Biochemist: The target is a bacterial tetratricopeptide repeat protein, or possibly one domain of it. Its sequence is MSSNEDAIMHLNWARQAEKEGNFFGARMEYLKCVESWKHAGNEFELEKATKEYEAFVRRDPIFEKLLSALLPIIQANPGILQSDIAKRAESMDWATLYSYNRPIAREDIYYALCFTDKFGRITRTKKGRSYELRIAG

Our starting design is a 72-residue minibinder: MKKELKALKEYYKRDMVMFNRTEKDIIEMLKNPDNSTPESYSEELEELKMFYSFLKSELKQIKKEIKELEKQ

Predicted starting complex, target first:
């Protein structure tokens, strides 16, 4: 199966998962769609898929919940390292966020922080192997 | 049940392909750093590493589910 066919398949699975309320699954399939276009080397389709993924993130209730938990921590601790906030968040008692009852992992925290930065709500400044986090503006 | 197990095994297989490919991409980037676009390189590497970690976790969970279905 070609990388083009893989990307289209993942996009279809992402949209279906979102329709079914499986937002964790949808996130993963959107990301797999993006990675498939990246592997295919198709810059035009990669940009389209990336924008579609970003649009999904704005709709993702998991992103909203993660953000609402993380922003107060960043506000109280300007310059906190991304690695440190991820450790703190891993020990928090989260309600089940996914239909599959998966615990919150470091990848979920990084997902939330990456897009919160992309959307202009925080800034991430590279410091060695991690990022310093601050509320934007 | 037999349809569910087959579908889950096929999904696992596709994830394994993507996991191995992502690993190779990370290794290649580390061996051949792009010094001409250091911020873009760093961001791309971070994204690949996060995706790799996600795939590792998902494969572990899917393997567990396959084992449970095979017990039935």
């Amino acid at each position: 199966m070609s990388s083009n066919e893989d990307a289209i398949m993942h996009l279809n699975w992402a949209r279906q998962a979102e329709k079914e309320g499986n937002f964790f699954g949808a996130r993963m399939e959107y990301l797999k769609c993006v990675e498939s276009w990246k592997h295919a080397g198709n810059e035009f389709e990669l940009e389209k898929a990336t924008k579609e993924y970003e649009a999904f993130v704005r709709r993702d209730p998991i992103f909203e919940k993660l953000l609402s938990a993380l922003l107060p921590i960043i506000q109280a601790n300007p310059g906190i390292l991304q690695s440190d906030i991820a450790k703190r968040a891993e020990s928090m008692d989260w309600a089940t966020l996914y239909s599959y009852n998966r615990p919150i992992a470091r990848e979920d925290i990084y997902y939330a922080l990456c897009f919160t930065d992309k959307f202009g709500r925080i800034t991430r400044t590279k410091k060695g192997r991690s990022y310093e986090l601050r509320i934007a503006g | 049940m037999k349809k569910e197990l087959k579908a889950l095994k096929e999904y696992y297989k596709r994830d394994m392909v993507m996991f191995n490919r992502t690993e190779k991409d990370i290794i290649e980037m580390l061996k051949n750093p792009d010094n001409s676009t250091p911020e873009s390189y760093s961001e791309e590497l971070e994204e690949l590493k996060m995706f790799y970690s996600f795939l590792k976790s998902e494969l572990k969970q899917i393997k567990k589910e396959i084992k449970e279905l095979e017990k039935q």

What is the site like?

Structural biologist: It is mostly helical, with hydrophobic side chains among charged ones, and the binder lays two helices against it. All structures and binding changes here are computed, with none measured in the lab. Each candidate carries substitutions in the binder and is compared with the template, the best design so far.

Biochemist: Summarise what M18W, R21L and E46Q do to binding.

Structural biologist: Predicted binding is reduced. In the binder's first helix, Trp18 reaches more of the target than methionine did, including His10, and Leu21 keeps the contact with target His39. In the second, Gln46 gives up glutamate's salt bridge to target Arg124. The pose shifts, and added contact evidently does not compensate.

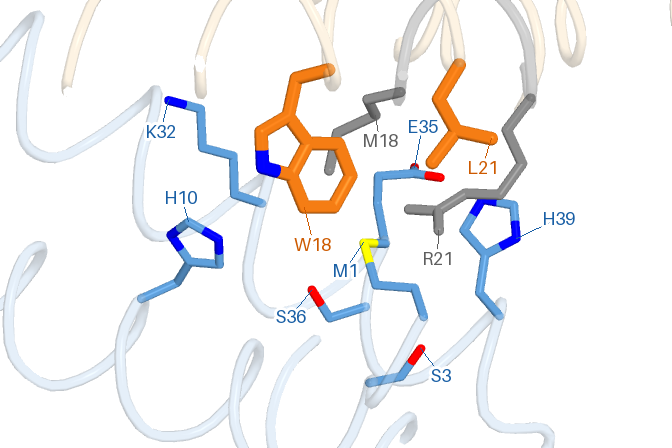
M18W and R21L near target His10, Lys32 and His39, with old side chains gray, new ones orange and target residues blue. These views use one predicted model apiece and draw its polar contacts as dashes; a bond that most other predictions lack is treated as absent in the text.

Biochemist: Are M50W and E58Y likely to make the binder stickier?

Structural biologist: No, likely far less sticky. Binder Met50 lay against target Tyr110, and binder Glu58 paired with target Lys32. Extra bulk or the lost charge could be responsible, but the candidate has no reliable pose to inspect.

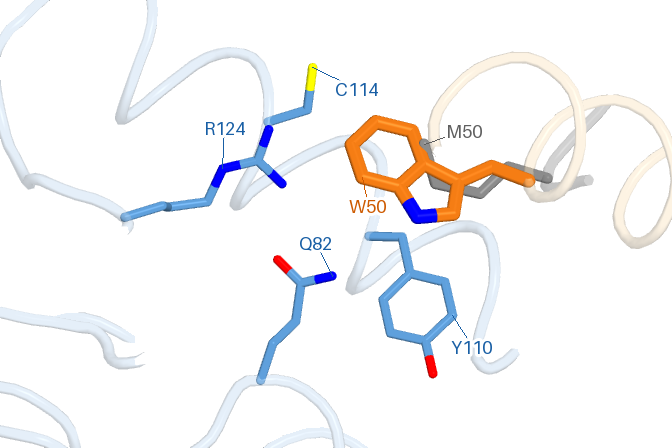
M50W with target Tyr110 and Cys114.

Biochemist: Where does the candidate with R14K and E43Q stand?

Structural biologist: Ahead in the predictions, so it becomes the template. Binder Lys14 keeps arginine's salt bridge to target Asp6, though not its packing on Met1 and Met9. Binder Gln43 brushes target Cys114, Lys118, Arg124 and Tyr131, where glutamate only brushed Lys118. These contacts do not clearly explain the gain.

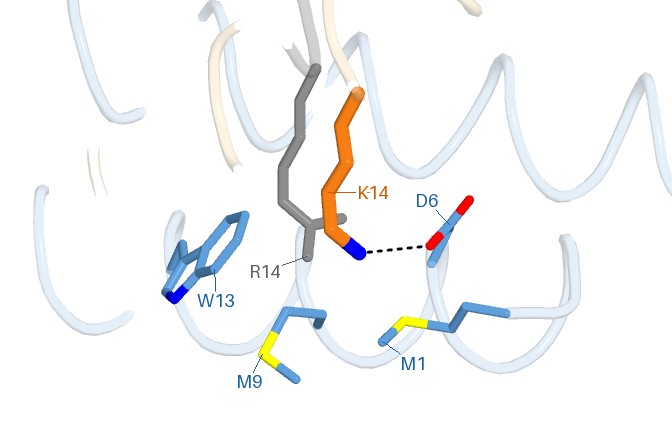
R14K with target Asp6 and Met9.

Biochemist: What is the effect of Y11F with S57T?

Structural biologist: Weaker predicted binding. Binder Phe11 still rests on target Trp13, but lacks the hydroxyl that hydrogen-bonded to target Glu29 and Lys32. That seems the likelier cause, since binder position 57 makes no stable contact before or after.

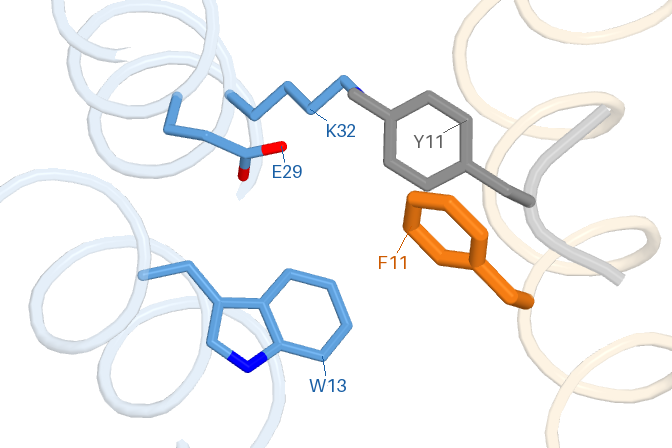
Y11F with target Trp13, Glu29 and Lys32.

Biochemist: Would F51H and F54Y make it stickier?

Structural biologist: No, likely unchanged, so the template stays. Binder His51 retains phenylalanine's contacts with target Leu31 and Glu35 but loses Lys32. Binder Tyr54 keeps its packing and adds hydrogen bonds to target Arg27, Asp108 and the Glu107 backbone. A loss and a gain may cancel.

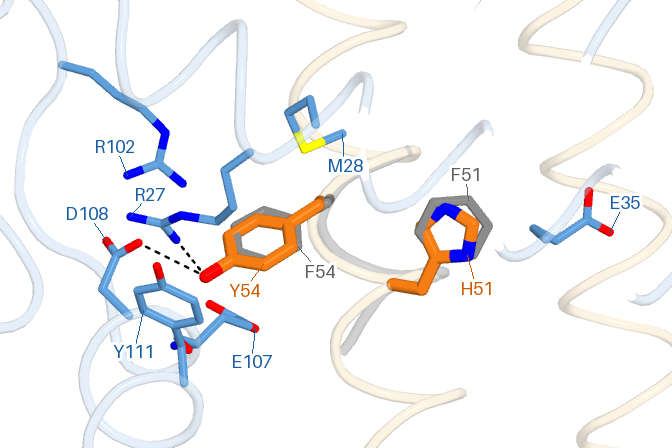
F54Y and F51H with target Arg27, Glu35, Glu107 and Asp108.

Biochemist: How do L48I and F51M compare with the template?

Structural biologist: They are predicted to fall behind. Binder Ile48 leans more on target Glu35 than leucine did, while binder Met51 leaves target Lys32 and Glu35 for Phe24, Arg27 and Met28. The pose shifts and the salt bridge to target Asp6 disappears. Perhaps a flexible chain locates the helix less well than a ring.

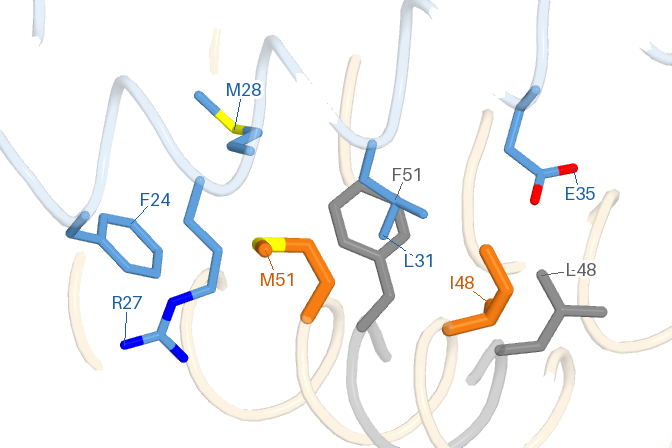
F51M and L48I near target Met28, Leu31 and Glu35, with the old binder laid onto the new pose.

Biochemist: Sum up M18F with F19L.

Structural biologist: Greatly enhanced binding is predicted, and both enter the template. Binder Met18 touched only target Lys32, whereas Phe18 also packs against His10 and Glu35. A flat ring can cover the carbon portions of such polar side chains. Binder position 19 has no lasting contact either way, so Phe18 is the more plausible contributor, though it is not isolated.

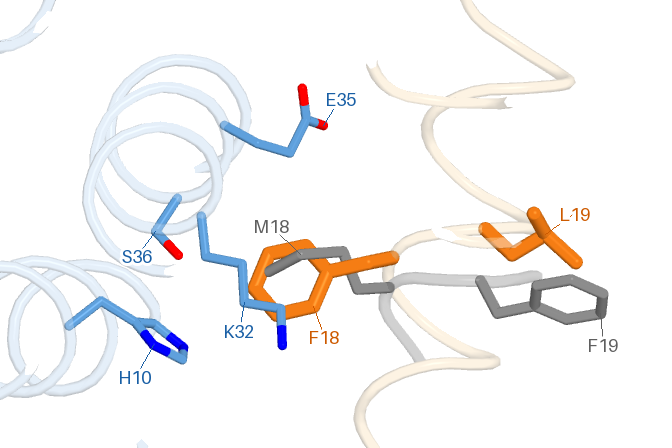
M18F and F19L near target His10, Lys32 and Glu35.

Biochemist: Is a candidate with F18Q and S57R likely to hold tighter?

Structural biologist: No, likely looser. Binder Gln18 hydrogen-bonds to target Glu35, Ser36 and the Lys32 backbone, but loses the packing on His10 and Glu35. Binder Arg57 trades serine's hydrogen bond to target Glu107 for salt bridges with Glu107 and Asp108, while approaching the like-charged Arg27. New polar bonds may barely repay the cost of shedding water.

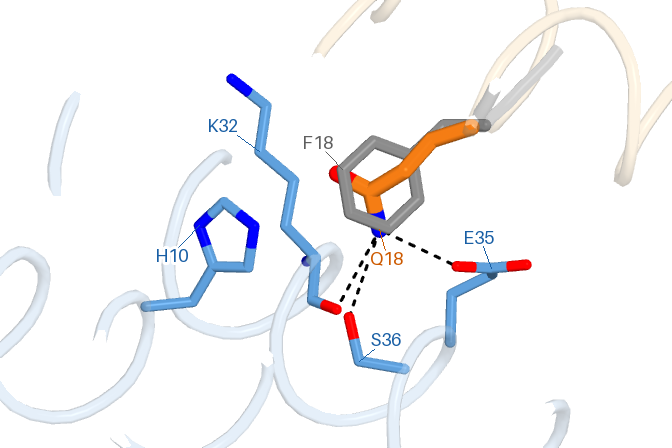
F18Q with target His10, Lys32, Glu35 and Ser36.

Biochemist: Where do M50R and F54I place the binder?

Structural biologist: Far behind, by prediction. Binder Arg50 loses target Cys114 and brings a charge against Tyr110 and Tyr111. Binder Ile54 loses the ring's contacts with target Arg27, Leu31 and Tyr111. Both probably suit this largely hydrophobic patch less well.

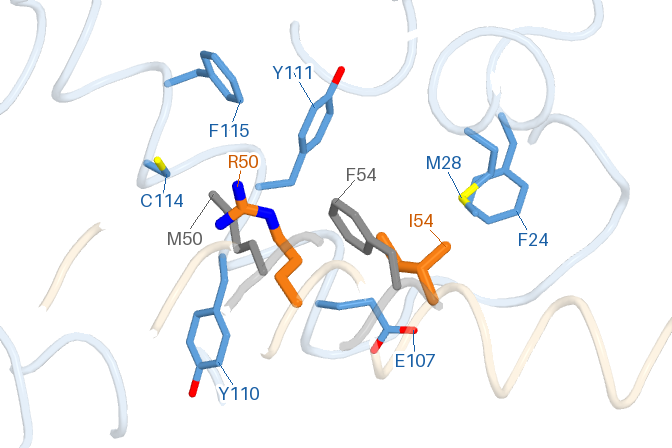
F54I and M50R with target Met28, Tyr110, Tyr111 and Cys114.

Biochemist: What follows from D15P, E44N and F54Y?

Structural biologist: Sharply reduced binding is predicted. Binder Pro15 removes a salt bridge to target Lys32 and may distort the first helix, where Tyr11 loses its hydrogen bonds. Binder Asn44 forfeits only a glancing contact with target Lys38. Binder Tyr54 again bonds to target Arg27 and Asp108 and was tolerated earlier, so proline is the main suspect.

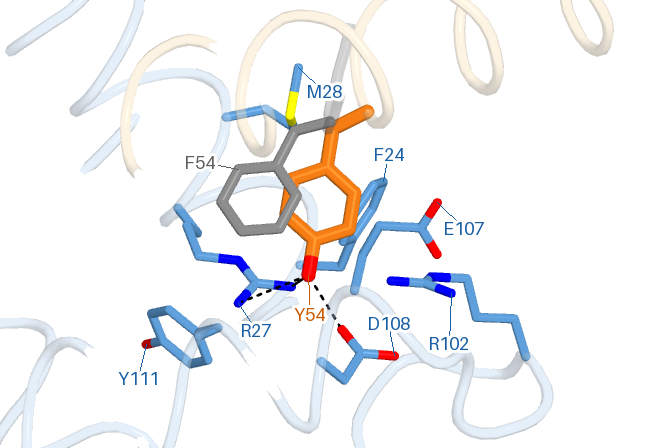
F54Y with target Arg27, Glu107 and Asp108.

Biochemist: Should R21H and E46W make it stickier?

Structural biologist: No, likely much less sticky. Binder His21 still touches target His39 but loses arginine's hydrogen bond. Binder Trp46 abandons target Cys114 and Arg124 for Tyr110. The pose shifts, and binder Glu47 loses its salt bridge to target Lys118, suggesting that these charge pairs help position the second helix.

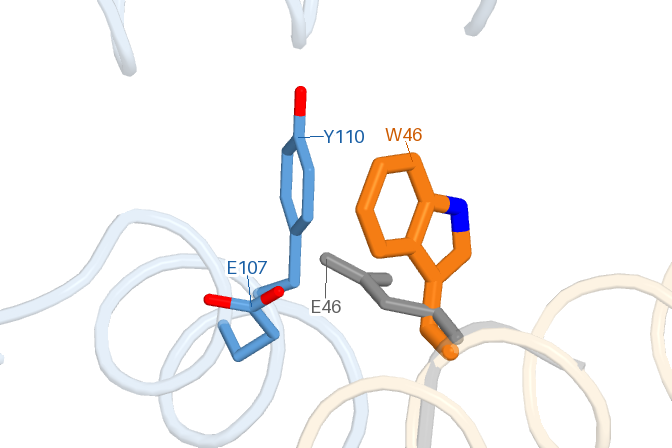
E46W near target Glu107 and Tyr110, with the old binder laid onto the new pose.

Biochemist: How do Y11N and F51W rank against the template?

Structural biologist: Far below it in predicted binding. Binder Asn11 seems too short to reach target Glu29 and Lys32 as tyrosine did. The larger binder Trp51 gains target Met28 but loses Glu35, and binder Glu58 no longer pairs with target Lys32. Either substitution could be costly.

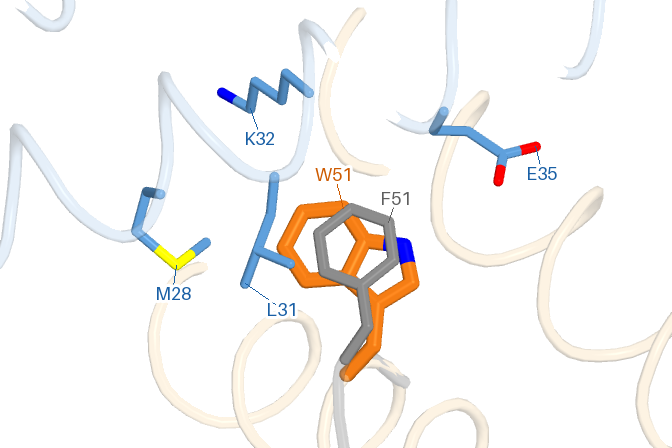
F51W with target Met28, Leu31, Lys32 and Glu35.

Biochemist: Summarise the consequence of F18M and E44V.

Structural biologist: Predicted binding drops steeply. Binder Met18 again touches only target Lys32, losing His10 and Glu35. Binder Val44 sheds just a faint contact with target Lys38, although valine is less helix-friendly than glutamate. This strengthens the case for Phe18 without proving it.

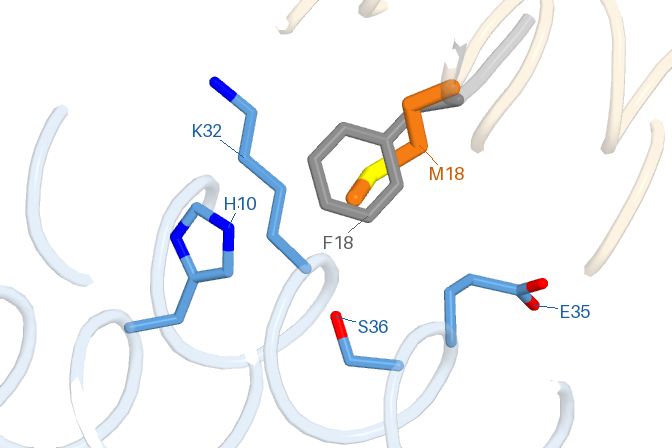
F18M with target His10, Lys32 and Glu35.

Biochemist: Are E46Q and E47N likely to tighten binding?

Structural biologist: No, they likely loosen it. Binder Gln46 keeps a hydrogen bond to target Arg124 in place of the salt bridge. Binder Asn47 loses both the salt bridge to target Lys118 and the packing on Phe115. This basic edge appears to prefer acidic partners.

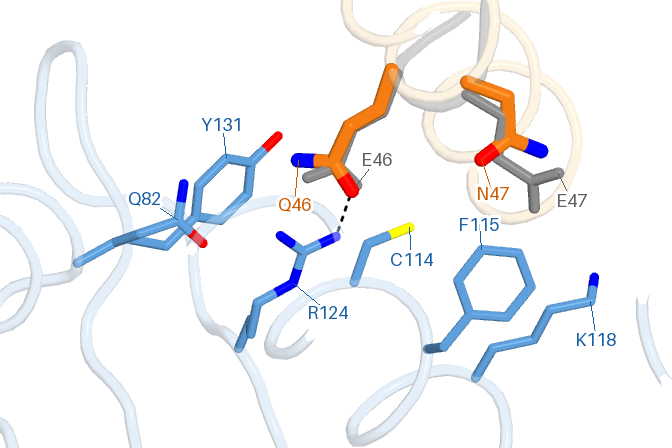
E46Q and E47N with target Phe115, Lys118 and Arg124.

Biochemist: Where do V17G, M50L and S57T leave us?

Structural biologist: Ahead in predicted binding, and all three join the template. Binder Leu50 meets target Tyr110, Tyr111 and Cys114, just as methionine did. Binder Thr57 preserves the hydrogen bond to target Glu107, and binder position 17 stays off the interface. Binder Ser53 and Phe54 gain packing on target Glu107 and Phe24, respectively. The second helix may seat better, but no single substitution can be credited.

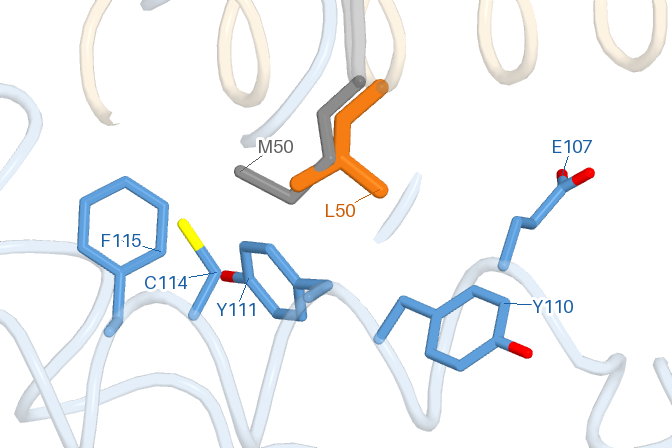
M50L with target Tyr110, Tyr111 and Cys114.

Biochemist: What do K6R, K14R and E28K do?

Structural biologist: Predicted binding is essentially unaltered, and the template stands. Binder positions 6 and 28 make no persistent target contact. Binder Arg14 keeps the salt bridge to target Asp6 and adds a hydrogen bond to His10. Apparently either basic residue serves there.

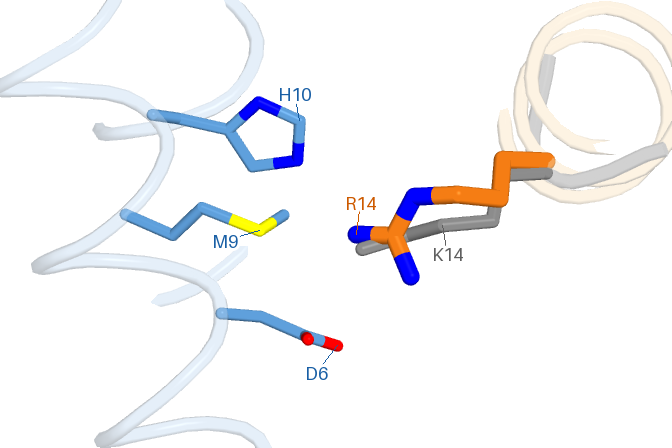
K14R with target Asp6 and His10.

Biochemist: Might D15N, F51N and S53A be stickier?

Structural biologist: No, likely far less so. Binder Asn15 reduces the salt bridge with target Lys32 to a hydrogen bond. Binder Asn51 keeps only target Leu31, losing Met28, Lys32 and Glu35. Binder Ala53 touches target Glu107 as serine did, so the lost charge and ring are likelier causes.

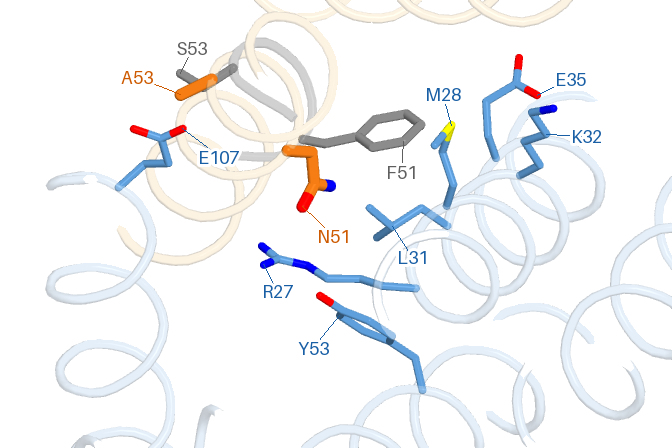
F51N and S53A with target Leu31, Lys32, Glu35 and Glu107.

Biochemist: Where do K14E, L50M and L55M stand?

Structural biologist: Far behind in the predictions. Binder Glu14 loses the salt bridge to target Asp6, which it would tend to repel. Binder Met50 keeps leucine's partners, and binder Met55 adds target Lys32 to its Met28 contact. The charge reversal is the most plausible culprit.

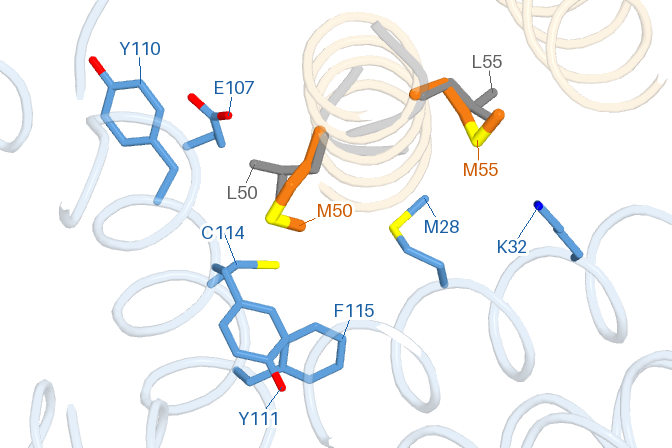
L50M and L55M with target Met28, Lys32, Tyr110 and Tyr111.

Biochemist: Summarise the effect of F18L and R21F.

Structural biologist: Much weaker predicted binding, in a different pose. Binder Leu18 leaves target His10, Lys32 and Glu35 for Gln82 and Cys114. Binder Phe21 gives up arginine's contacts with target Glu35 and His39, landing by Gln82, Ser83 and Tyr110. The ring and charge together probably helped anchor the first helix.

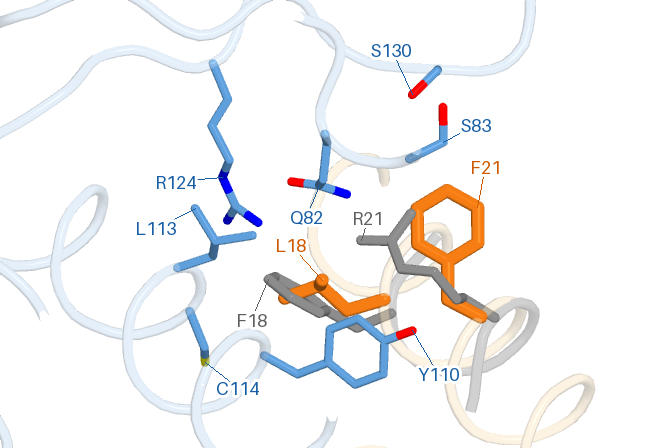
F18L and R21F near target Gln82, Tyr110 and Cys114, with the old binder laid onto the new pose.

Biochemist: Which design is best overall?

Structural biologist: The template carrying R14K, V17G, M18F, F19L, E43Q, M50L and S57T. It is predicted to bind far better than the start, with a confidently modelled interface. Its sequence is MKKELKALKEYYKKDMGFLNRTEKDIIEMLKNPDNSTPESYSQELEELKLFYSFLKTELKQIKKEIKELEKQ

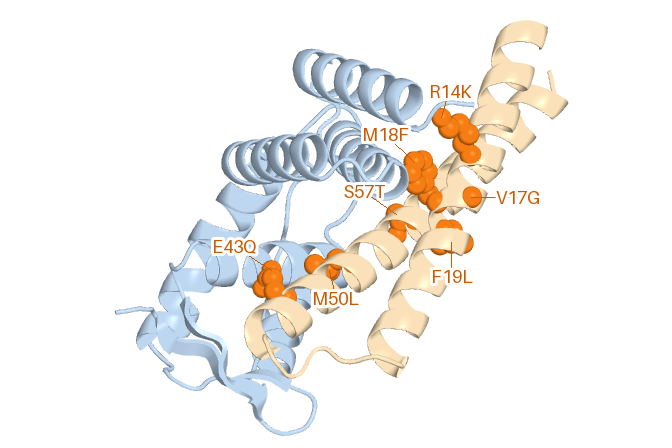
The whole final complex, with the target pale blue, the binder pale orange and side chains that differ from the start as orange spheres.

Biochemist: So what does this target want from a binder?

Structural biologist: The predictions favor an aromatic and hydrophobic centre. Binder Phe18 covers target His10, Lys32 and Glu35, Phe51 spans target Met28 to Glu35, and Phe54 lies between target Met28 and Tyr111. Binder Leu50 fits against target Tyr110, Tyr111 and Cys114. One candidate tolerates His51 and Tyr54 together.

Around that centre they favor matched polar groups: binder Tyr11 for target Glu29 and Lys32, a base at 14 for target Asp6, and binder Arg21 for target Glu35 and His39. Acids suit binder positions 15 and 58, facing target Lys32, and 46 and 47, facing target Arg124 and Lys118.

They disfavor removing or reversing those charges, proline within the first helix, and nonaromatic replacements for the central rings. Every candidate introducing tryptophan also falls behind. Since the substitutions come in groups, these preferences remain inferences.